# Reading the interface of a minibinder for single-stranded DNA-binding protein

The target is single-stranded DNA-binding protein from Pseudomonadota, which coats and protects exposed single strands of DNA.

Target sequence: MRSTNLFIVRGYTGADAKGFDGGKVAKVSVATNRVWTDRKSGERKEATDWVTITILNEKIAKWAAENVRKGDPVYAECRVAERNYEKDGKTIYTTDIIASVFDRLAPSQAGADED

The site lies mostly on the target's β-strands. It offers aromatic rings (F20, W50), positive side chains (K18, K27, R83) and small hydroxyl groups (S29, T52), with the acidic D21 in an adjoining loop. The binder is a 94-residue miniprotein of strands and helices.

Starting binder sequence: DDVLARPIVEATVLIEIGGYTVPATLFMDRKNLNNVMLNASVRDEDGNEVDAVDASSDTGKIDSFSAEDKVLSEDDLKEVAEIAVAEARRLAAQ

Here is the predicted structure of the unmutated complex.
């Protein structure tokens, strides 16, 4: 059976992309918006969902850390993997979202028009 | 075993503010624990994200900050970030 593990996000960065290990790894916080009608009040509600993308390809990571700024529109295709480790007798679970594709979008691709 | 986390030390800090318990996730450079990135989501009782904060530092003091401020004030969310970084530094000193 062919497996699929794909997480796609298109949104805006919450901060400048952050480089680690001399820029060989980068992390990027990405925001997306949700809008819904609150079931109890009937009012329109909005929320922002945040995900942190990890870039492990050194070339892409260094480029992102040097070039991606807060508020930039971005697109990523990722895999999602849970890992765990032991700390003080407790199992700590962590979810990694690791980009295979990471692009900064041009303004026309981001839909820069308001309302 | 922290194979994916070897260049990055990860920690989670729980912060009580404004009636919320806010888990803040921190990423610290293993070679420089002053090089820190954090993000946190404020969730309501139904598990919906209602606020968020993203912050980073190169010096151990927050020098980049972005927040949604829909249910908590921007000042409250800044406090979340400052508390999280301070606790991460305390943990790193152990």
């Amino acid at each position: 059976m062919r497996s699929t593990n794909l997480f796609i996000v298109r949104g805006y960065t919450g901060a400048d992309a952050k480089g680690f290990d001399g820029g060989k790894v980068a992390k990027v916080s990405v925001a997306t918006n949700r809008v819904w009608t609150d079931r109890k009040s009937g009012e329109r509600k909005e929320a922002t969902d945040w995900v942190t993308i990890t870039i492990l390809n050194e070339k892409i990571a260094k480029w992102a850390a040097e070039n991606v700024r807060k508020g930039d529109p971005v697109y990523a295709e990722c895999r999602v993997a849970e890992r765990n480790y032991e700390k003080d007798g407790k199992t700590i679970y962590t979810t990694d979202i690791i980009a295979s594709v990471f692009d900064r979008l041009a303004p026309s691709q981001a839909g820069a028009d308001e309302d | 075993d922290d194979v994916l986390a070897r260049p990055i030390v990860e920690a989670t800090v729980l912060i009580e503010i404004g009636g919320y318990t806010v888990p803040a996730t921190l990423f610290m450079d293993r070679k420089n624990l002053n090089n820190v990135m954090l993000n946190a989501s404020v969730r309501d009782e139904d598990g919906n994200e209602v606020d968020a904060v993203d912050a980073s530092s190169d010096t151990g003091k927050i020098d980049s900050f972005s927040a949604e401020d829909k249910v908590l004030s921007e000042d409250d969310l800044k406090e979340v970030a400052e508390i999280a970084v301070a606790e991460a530094r305390r943990l790193a000193a152990q």

Every structure and every effect on binding described here is computed, not measured. Each design makes one swap in the running best, which at first is the starting binder.

## Design 1: D54→S

What does D54→S, in the binder's fourth strand, do to predicted affinity?

Prediction: It leaves it about the same.

Binder D54 rests against target S29 and hydrogen-bonds to it. The shorter serine only grazes target G14, A15 and S29, so that bond appears dispensable here. The starting binder remains the running best.

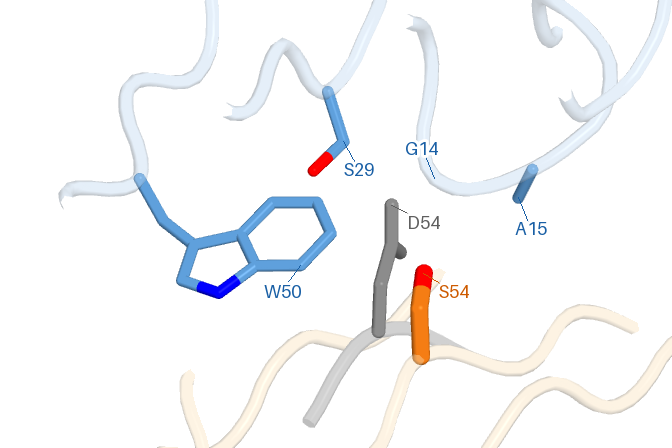
D54→S beside target G14, A15, S29 and W50, with the old side chain gray, the new one orange and target residues blue. Here and below, any dashes link polar atoms that lie close in one sampled model; some don't hold up in repeat predictions, and the text doesn't count them.

## Design 2: A52→P

Is the modelled effect of A52→P, also in the fourth strand, positive, negative or null?

Prediction: Strongly negative.

Binder A52 lies against the ring of target W50. With proline, the binder cannot be placed reliably on the target. Proline lacks a backbone NH and restricts backbone angles, so it may distort the strand. Alanine stays.

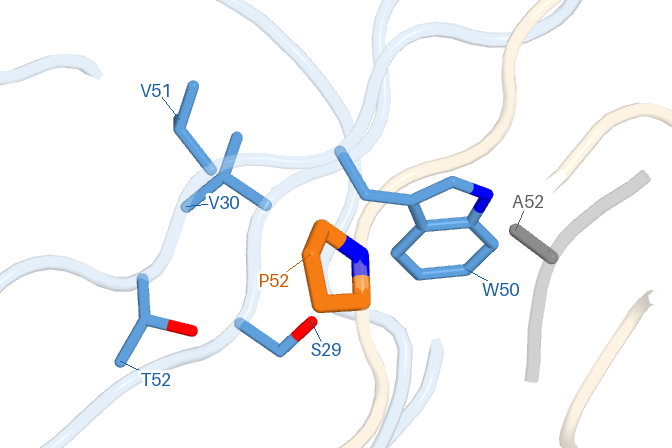
A52→P, laid onto the earlier design's pose, with target S29, V30, W50, V51 and T52.

## Design 3: E49→L

True or false: the loop swap E49→L is expected to favor binding.

Prediction: False; binding is essentially unaffected.

Binder E49 makes a hydrogen bond with the backbone of target W50, but sits near the like charge of target D49. Leucine removes both features and merely brushes target T48. The loss and the relief may cancel, and the swap is not kept.

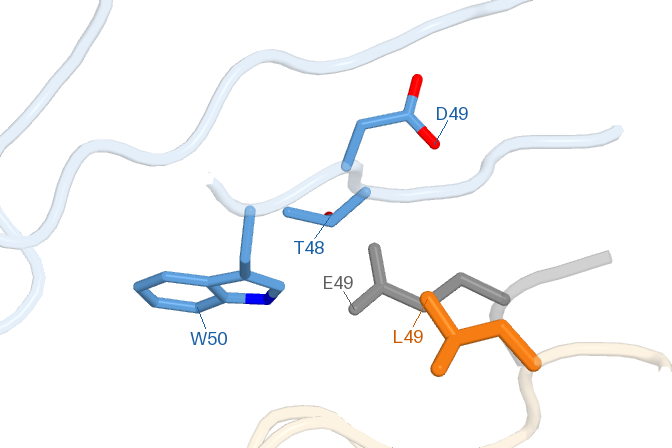
E49→L with target T48, D49 and W50.

## Design 4: S57→W

How does S57→W, in the fourth strand, change computed affinity?

Prediction: Hardly at all.

Binder S57 hydrogen-bonds to target K18 through its backbone, and tryptophan does the same, which may be why the side chain matters little. Elsewhere, binder L4 loses contact with target R83 at no evident cost. Serine stays.

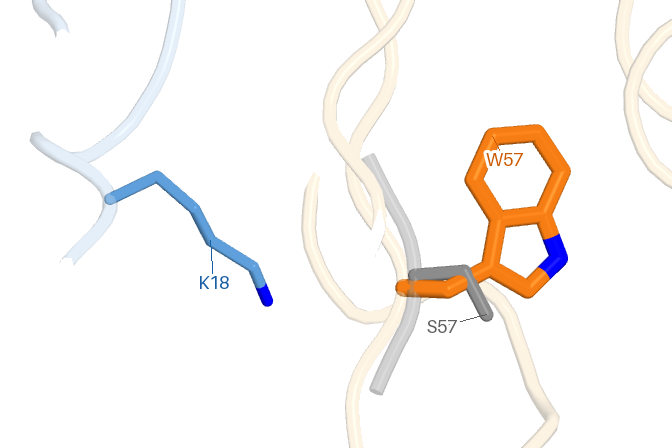
S57→W beside target K18.

## Design 5: E68→D

Is the effect of the loop swap E68→D on predicted affinity positive, negative or null?

Prediction: Null, or close to it.

Binder E68 touches target T48 and hydrogen-bonds to it. Aspartate, one carbon shorter, scarcely reaches it, and binder L4 again leaves target R83. Neither contact seems essential. The running best is unchanged.

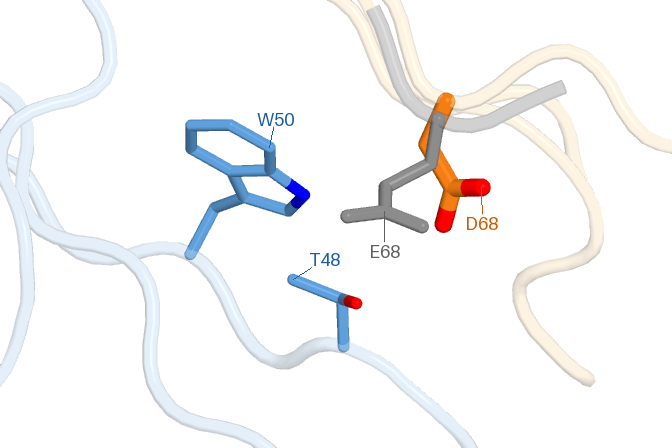
E68→D with target T48 and W50.

## Design 6: I8→F

True or false: I8→F, in the first strand, improves modelled binding over the running best.

Prediction: False; it weakens binding.

Binder I8 nestles among target F20, V25 and K27. Phenylalanine is also hydrophobic, but its broad, rigid ring may not fit this space. The variant yields no dependable arrangement of the complex, so crowding is only an inference. Isoleucine stays.

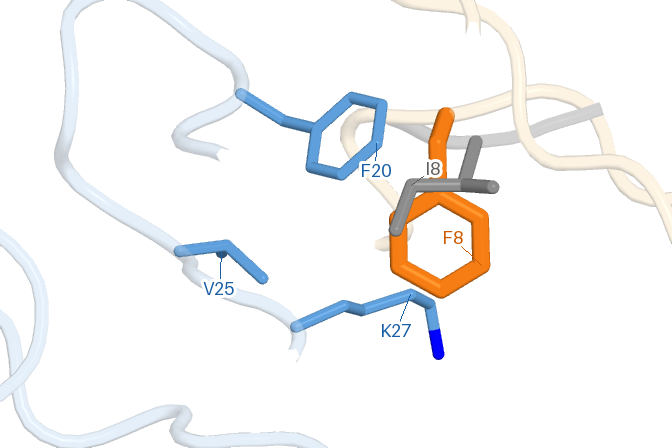
I8→F with target F20, V25 and K27.

## Design 7: A5→E

What does A5→E, in the first helix, do to expected affinity?

Prediction: It leaves it much as it was.

Neither side chain makes lasting contact with the target, so the new charge has no evident partner there. Binder S66 gains a hydrogen bond to target K70 without a clear benefit. The swap is set aside.

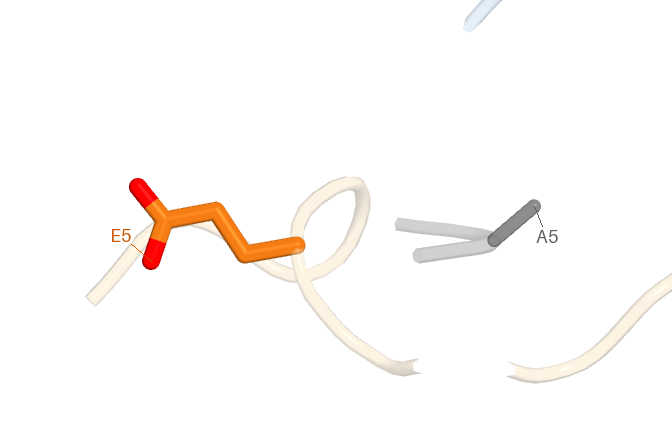
A5→E, with the old binder laid onto the new pose and no target residue close enough to draw.

## Design 8: V36→D

Is the computed effect of V36→D, in the third strand, positive, negative or null?

Prediction: Negative, by a wide margin.

Binder V36 only skims target K18, yet with aspartate the binder's placement becomes uncertain. Valine suits β-strands, whereas aspartate suits them poorly and is costly to bury, so the damage may be to the binder's own fold. Valine stays.

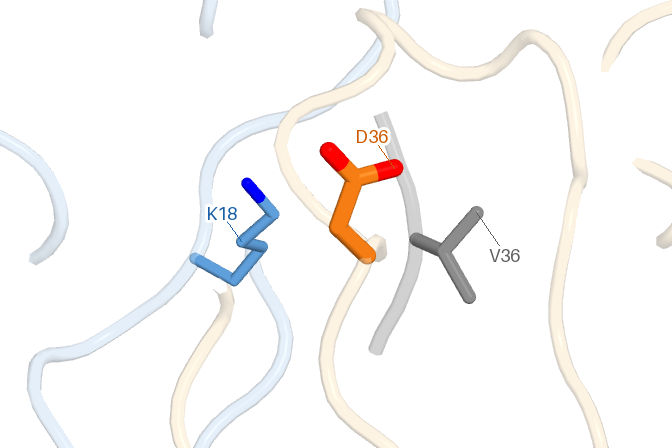
V36→D, laid onto the earlier design's pose, beside target K18.

## Design 9: K70→V

True or false: K70→V, in a binder loop, is expected to favor binding.

Prediction: True, and strongly so.

Binder K70 hydrogen-bonds to the backbone of target E46, while valine has no persistent target contact. Elsewhere, binder L4 now meets target L56 and D96, and binder M37 trades target S29 for F20. The binder may settle into better hydrophobic packing, though the contacts do not show why. This design becomes the running best.

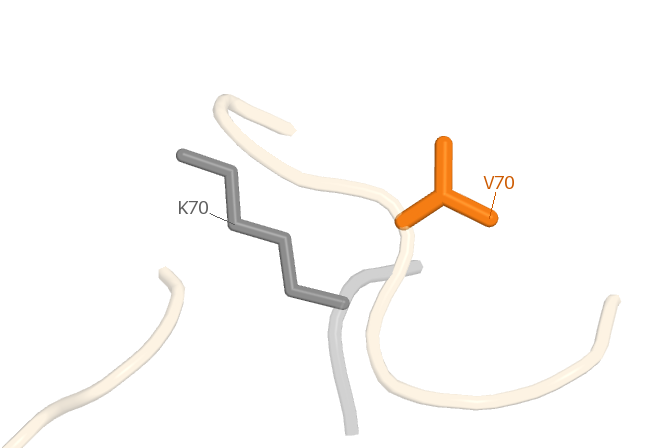
Binder K70→V, with the old binder laid onto the new pose and no target residue close enough to draw.

## Design 10: F27→V

What happens to predicted affinity with F27→V, in the second strand?

Prediction: It falls sharply.

Binder F27 presses against target F20 and K27. Valine still touches both, but binder I8 loses target K27 and binder L4 loses target L56. A new salt bridge from binder E10 to target K27 and a contact from binder N35 to target F20 do not compensate. The large ring probably fills space that valine cannot. Phenylalanine stays.

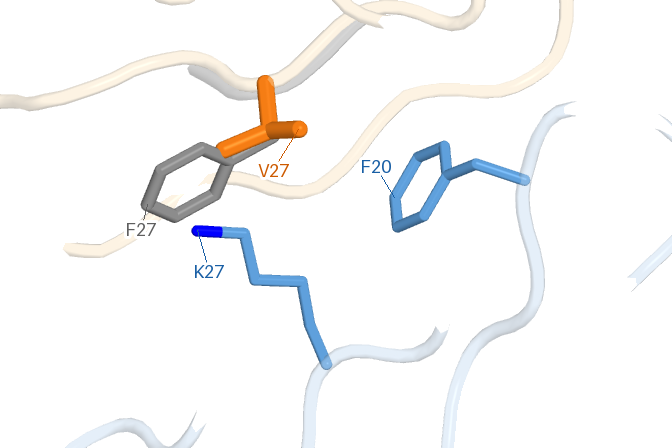
Binder F27→V with target F20 and K27.

## Design 11: D54→N

Is the effect of D54→N, in the fourth strand, on modelled affinity positive, negative or null?

Prediction: Negative.

In the running best, binder D54 touches target A15 and hydrogen-bonds to target S29. Asparagine keeps the bond but leans on target W50 instead of A15. Neutral serine is tolerated in the starting binder, so lost charge alone is a weak explanation; the amide may simply fit less well. Aspartate stays.

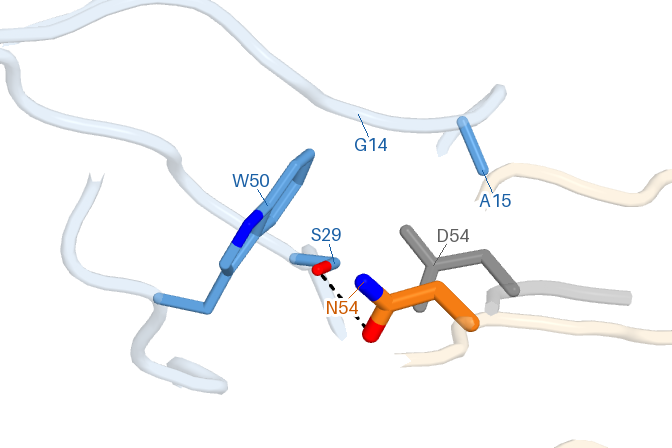
D54→N with target G14, A15, S29 and W50.

## Design 12: M28→F

True or false: M28→F, in the second strand, strengthens computed binding.

Prediction: False; it disfavors binding.

Both side chains make only glancing contact with target F20, so the contacts do not explain the decline. The stiffer ring might disturb packing within the binder. Methionine stays.

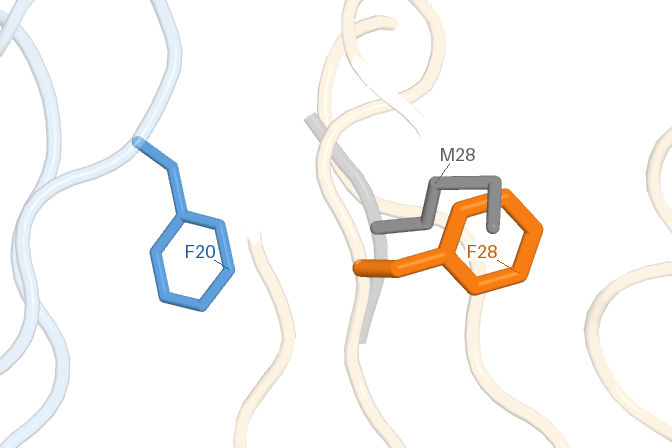
M28→F beside target F20.

## Design 13: P7→A

What does P7→A, in the first helix, do to predicted affinity?

Prediction: It raises it.

Proline and alanine both sit against target D21. The new contact is elsewhere, a salt bridge from binder R90 to target D88. Alanine may let the backbone relax just before the first strand, subtly adjusting the fit. The swap joins K70→V in the running best.

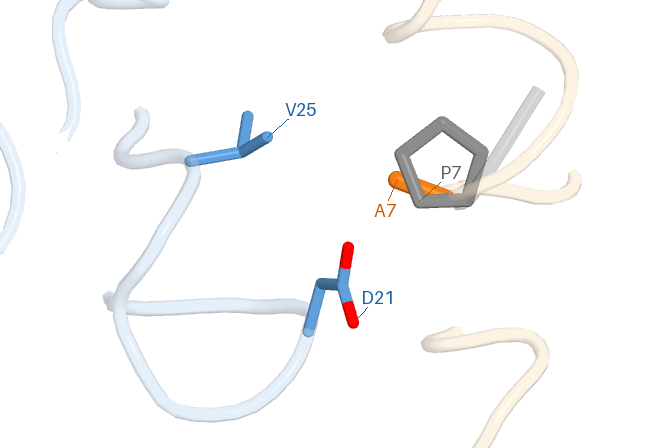
P7→A with target D21 and V25.

## Design 14: D29→N

Is the expected effect of D29→N, in the second strand, positive, negative or null?

Prediction: Heavily negative.

Binder D29 lies against target F20 and hydrogen-bonds to the backbone of target D21. Asparagine is similar in size, yet gives no trustworthy model of the complex. A carboxylate may be the better acceptor for a backbone NH at this spot. Aspartate stays.

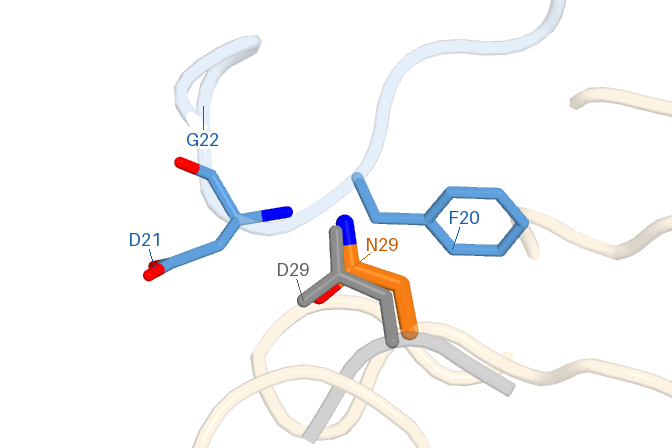
D29→N with target F20, D21 and G22.

## Design 15: R90→W

True or false: relative to the running best, R90→W in the second helix favors modelled binding.

Prediction: False; binding stays about level.

Binder R90 forms a salt bridge with target D88. Tryptophan gives that up to lie against target K87, while binder L91 gains contact with target Y85. Packing seems to replace the charge pair at roughly equal value. Arginine stays.

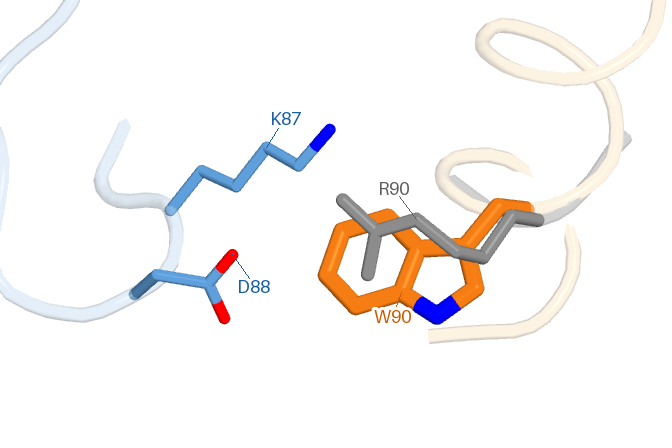
R90→W with target K87 and D88.

## Design 16: A52→H

How does A52→H, in the fourth strand, change computed affinity?

Prediction: It increases it.

Histidine keeps alanine's contact with target W50 and adds a hydrogen bond to target S29. A ring with polar nitrogens plausibly suits an aromatic neighbor and a hydroxyl at once. The gain comes despite loss of the salt bridge between binder R90 and target D88. The swap is carried into the running best.

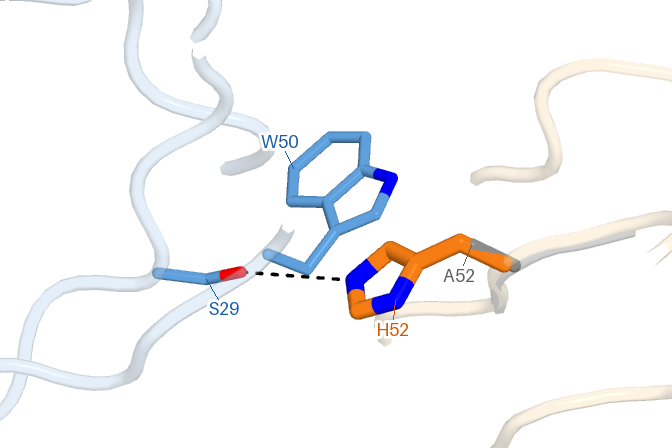
A52→H with target S29 and W50.

## Design 17: S56→D

Is the effect of S56→D, further along that strand, on predicted affinity positive, negative or null?

Prediction: Roughly null.

Binder S56 touches target K18. Aspartate keeps that contact and adds a salt bridge, while the backbone of binder T12 gains a hydrogen bond to target K87. Target K18 already pairs with binder D58, so a second acid may add little. Serine stays.

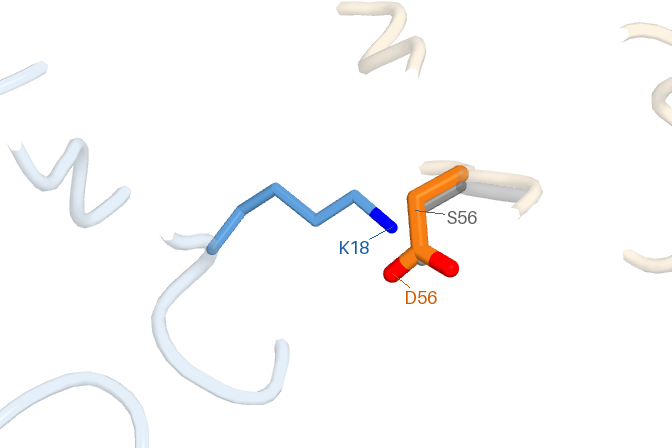
S56→D beside target K18.

## Design 18: H52→T

True or false: H52→T, in the fourth strand, is expected to favor binding.

Prediction: False; it greatly disfavors binding.

Threonine still contacts target W50 and even hydrogen-bonds to it, but histidine's bond to target S29 is gone, and binder D54 loses target A15. Alanine also lacks the S29 bond, so threonine's short, branched shape may be part of the cost. Histidine stays.

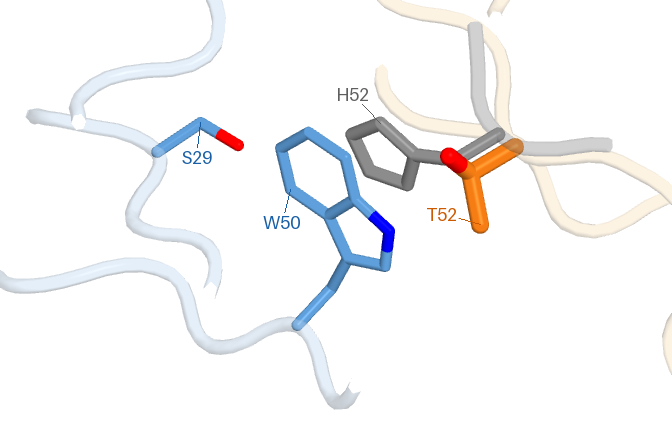
H52→T with target S29 and W50.

## The best design and what the target wants

Design 16 is the best overall. It carries P7→A, A52→H and K70→V, and is predicted to bind far better than the starting binder, with a confidently modelled interface.

Final binder sequence: DDVLARAIVEATVLIEIGGYTVPATLFMDRKNLNNVMLNASVRDEDGNEVDHVDASSDTGKIDSFSAEDVVLSEDDLKEVAEIAVAEARRLAAQ

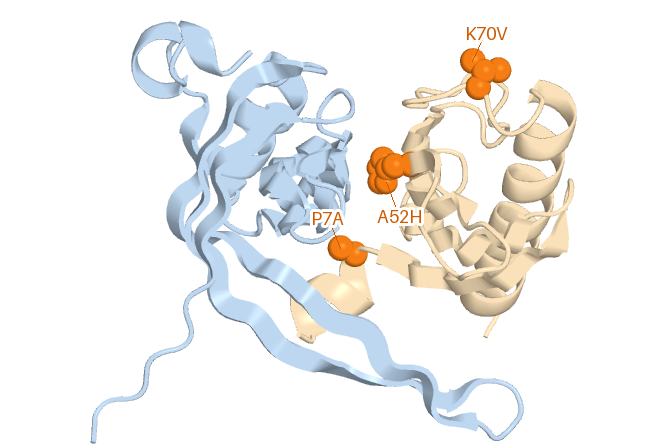
The whole final complex, with the target pale blue, the binder pale orange and the side chains that differ from the start as orange spheres.

The predictions favor a closely fitted hydrophobic patch over target F20 and K27: isoleucine rather than phenylalanine at binder position 8, and phenylalanine rather than valine at 27. Binder M37 joins this patch, though it is not varied. At the edge, binder position 29 does much better with aspartate than asparagine against the backbone of target D21.

At target W50 and S29, they favor histidine at binder position 52, which supplies both packing and a hydrogen bond. Nearby binder position 54 accepts aspartate or, in the starting binder, serine, but fares worse with asparagine. Salt bridges from binder E10, K31 and D58 to target R83, D21 and K18, respectively, also line the interface, although their individual worth is untested.

The predictions also favor particular residues in what appear to be supporting roles: alanine at binder position 7, methionine at 28, and valine at 36 and 70. They argue against proline or threonine at binder position 52 and aspartate at 36. An extra salt bridge or hydrogen bond is no assurance of better predicted binding, so the first priority is to preserve the fit around target F20 and W50.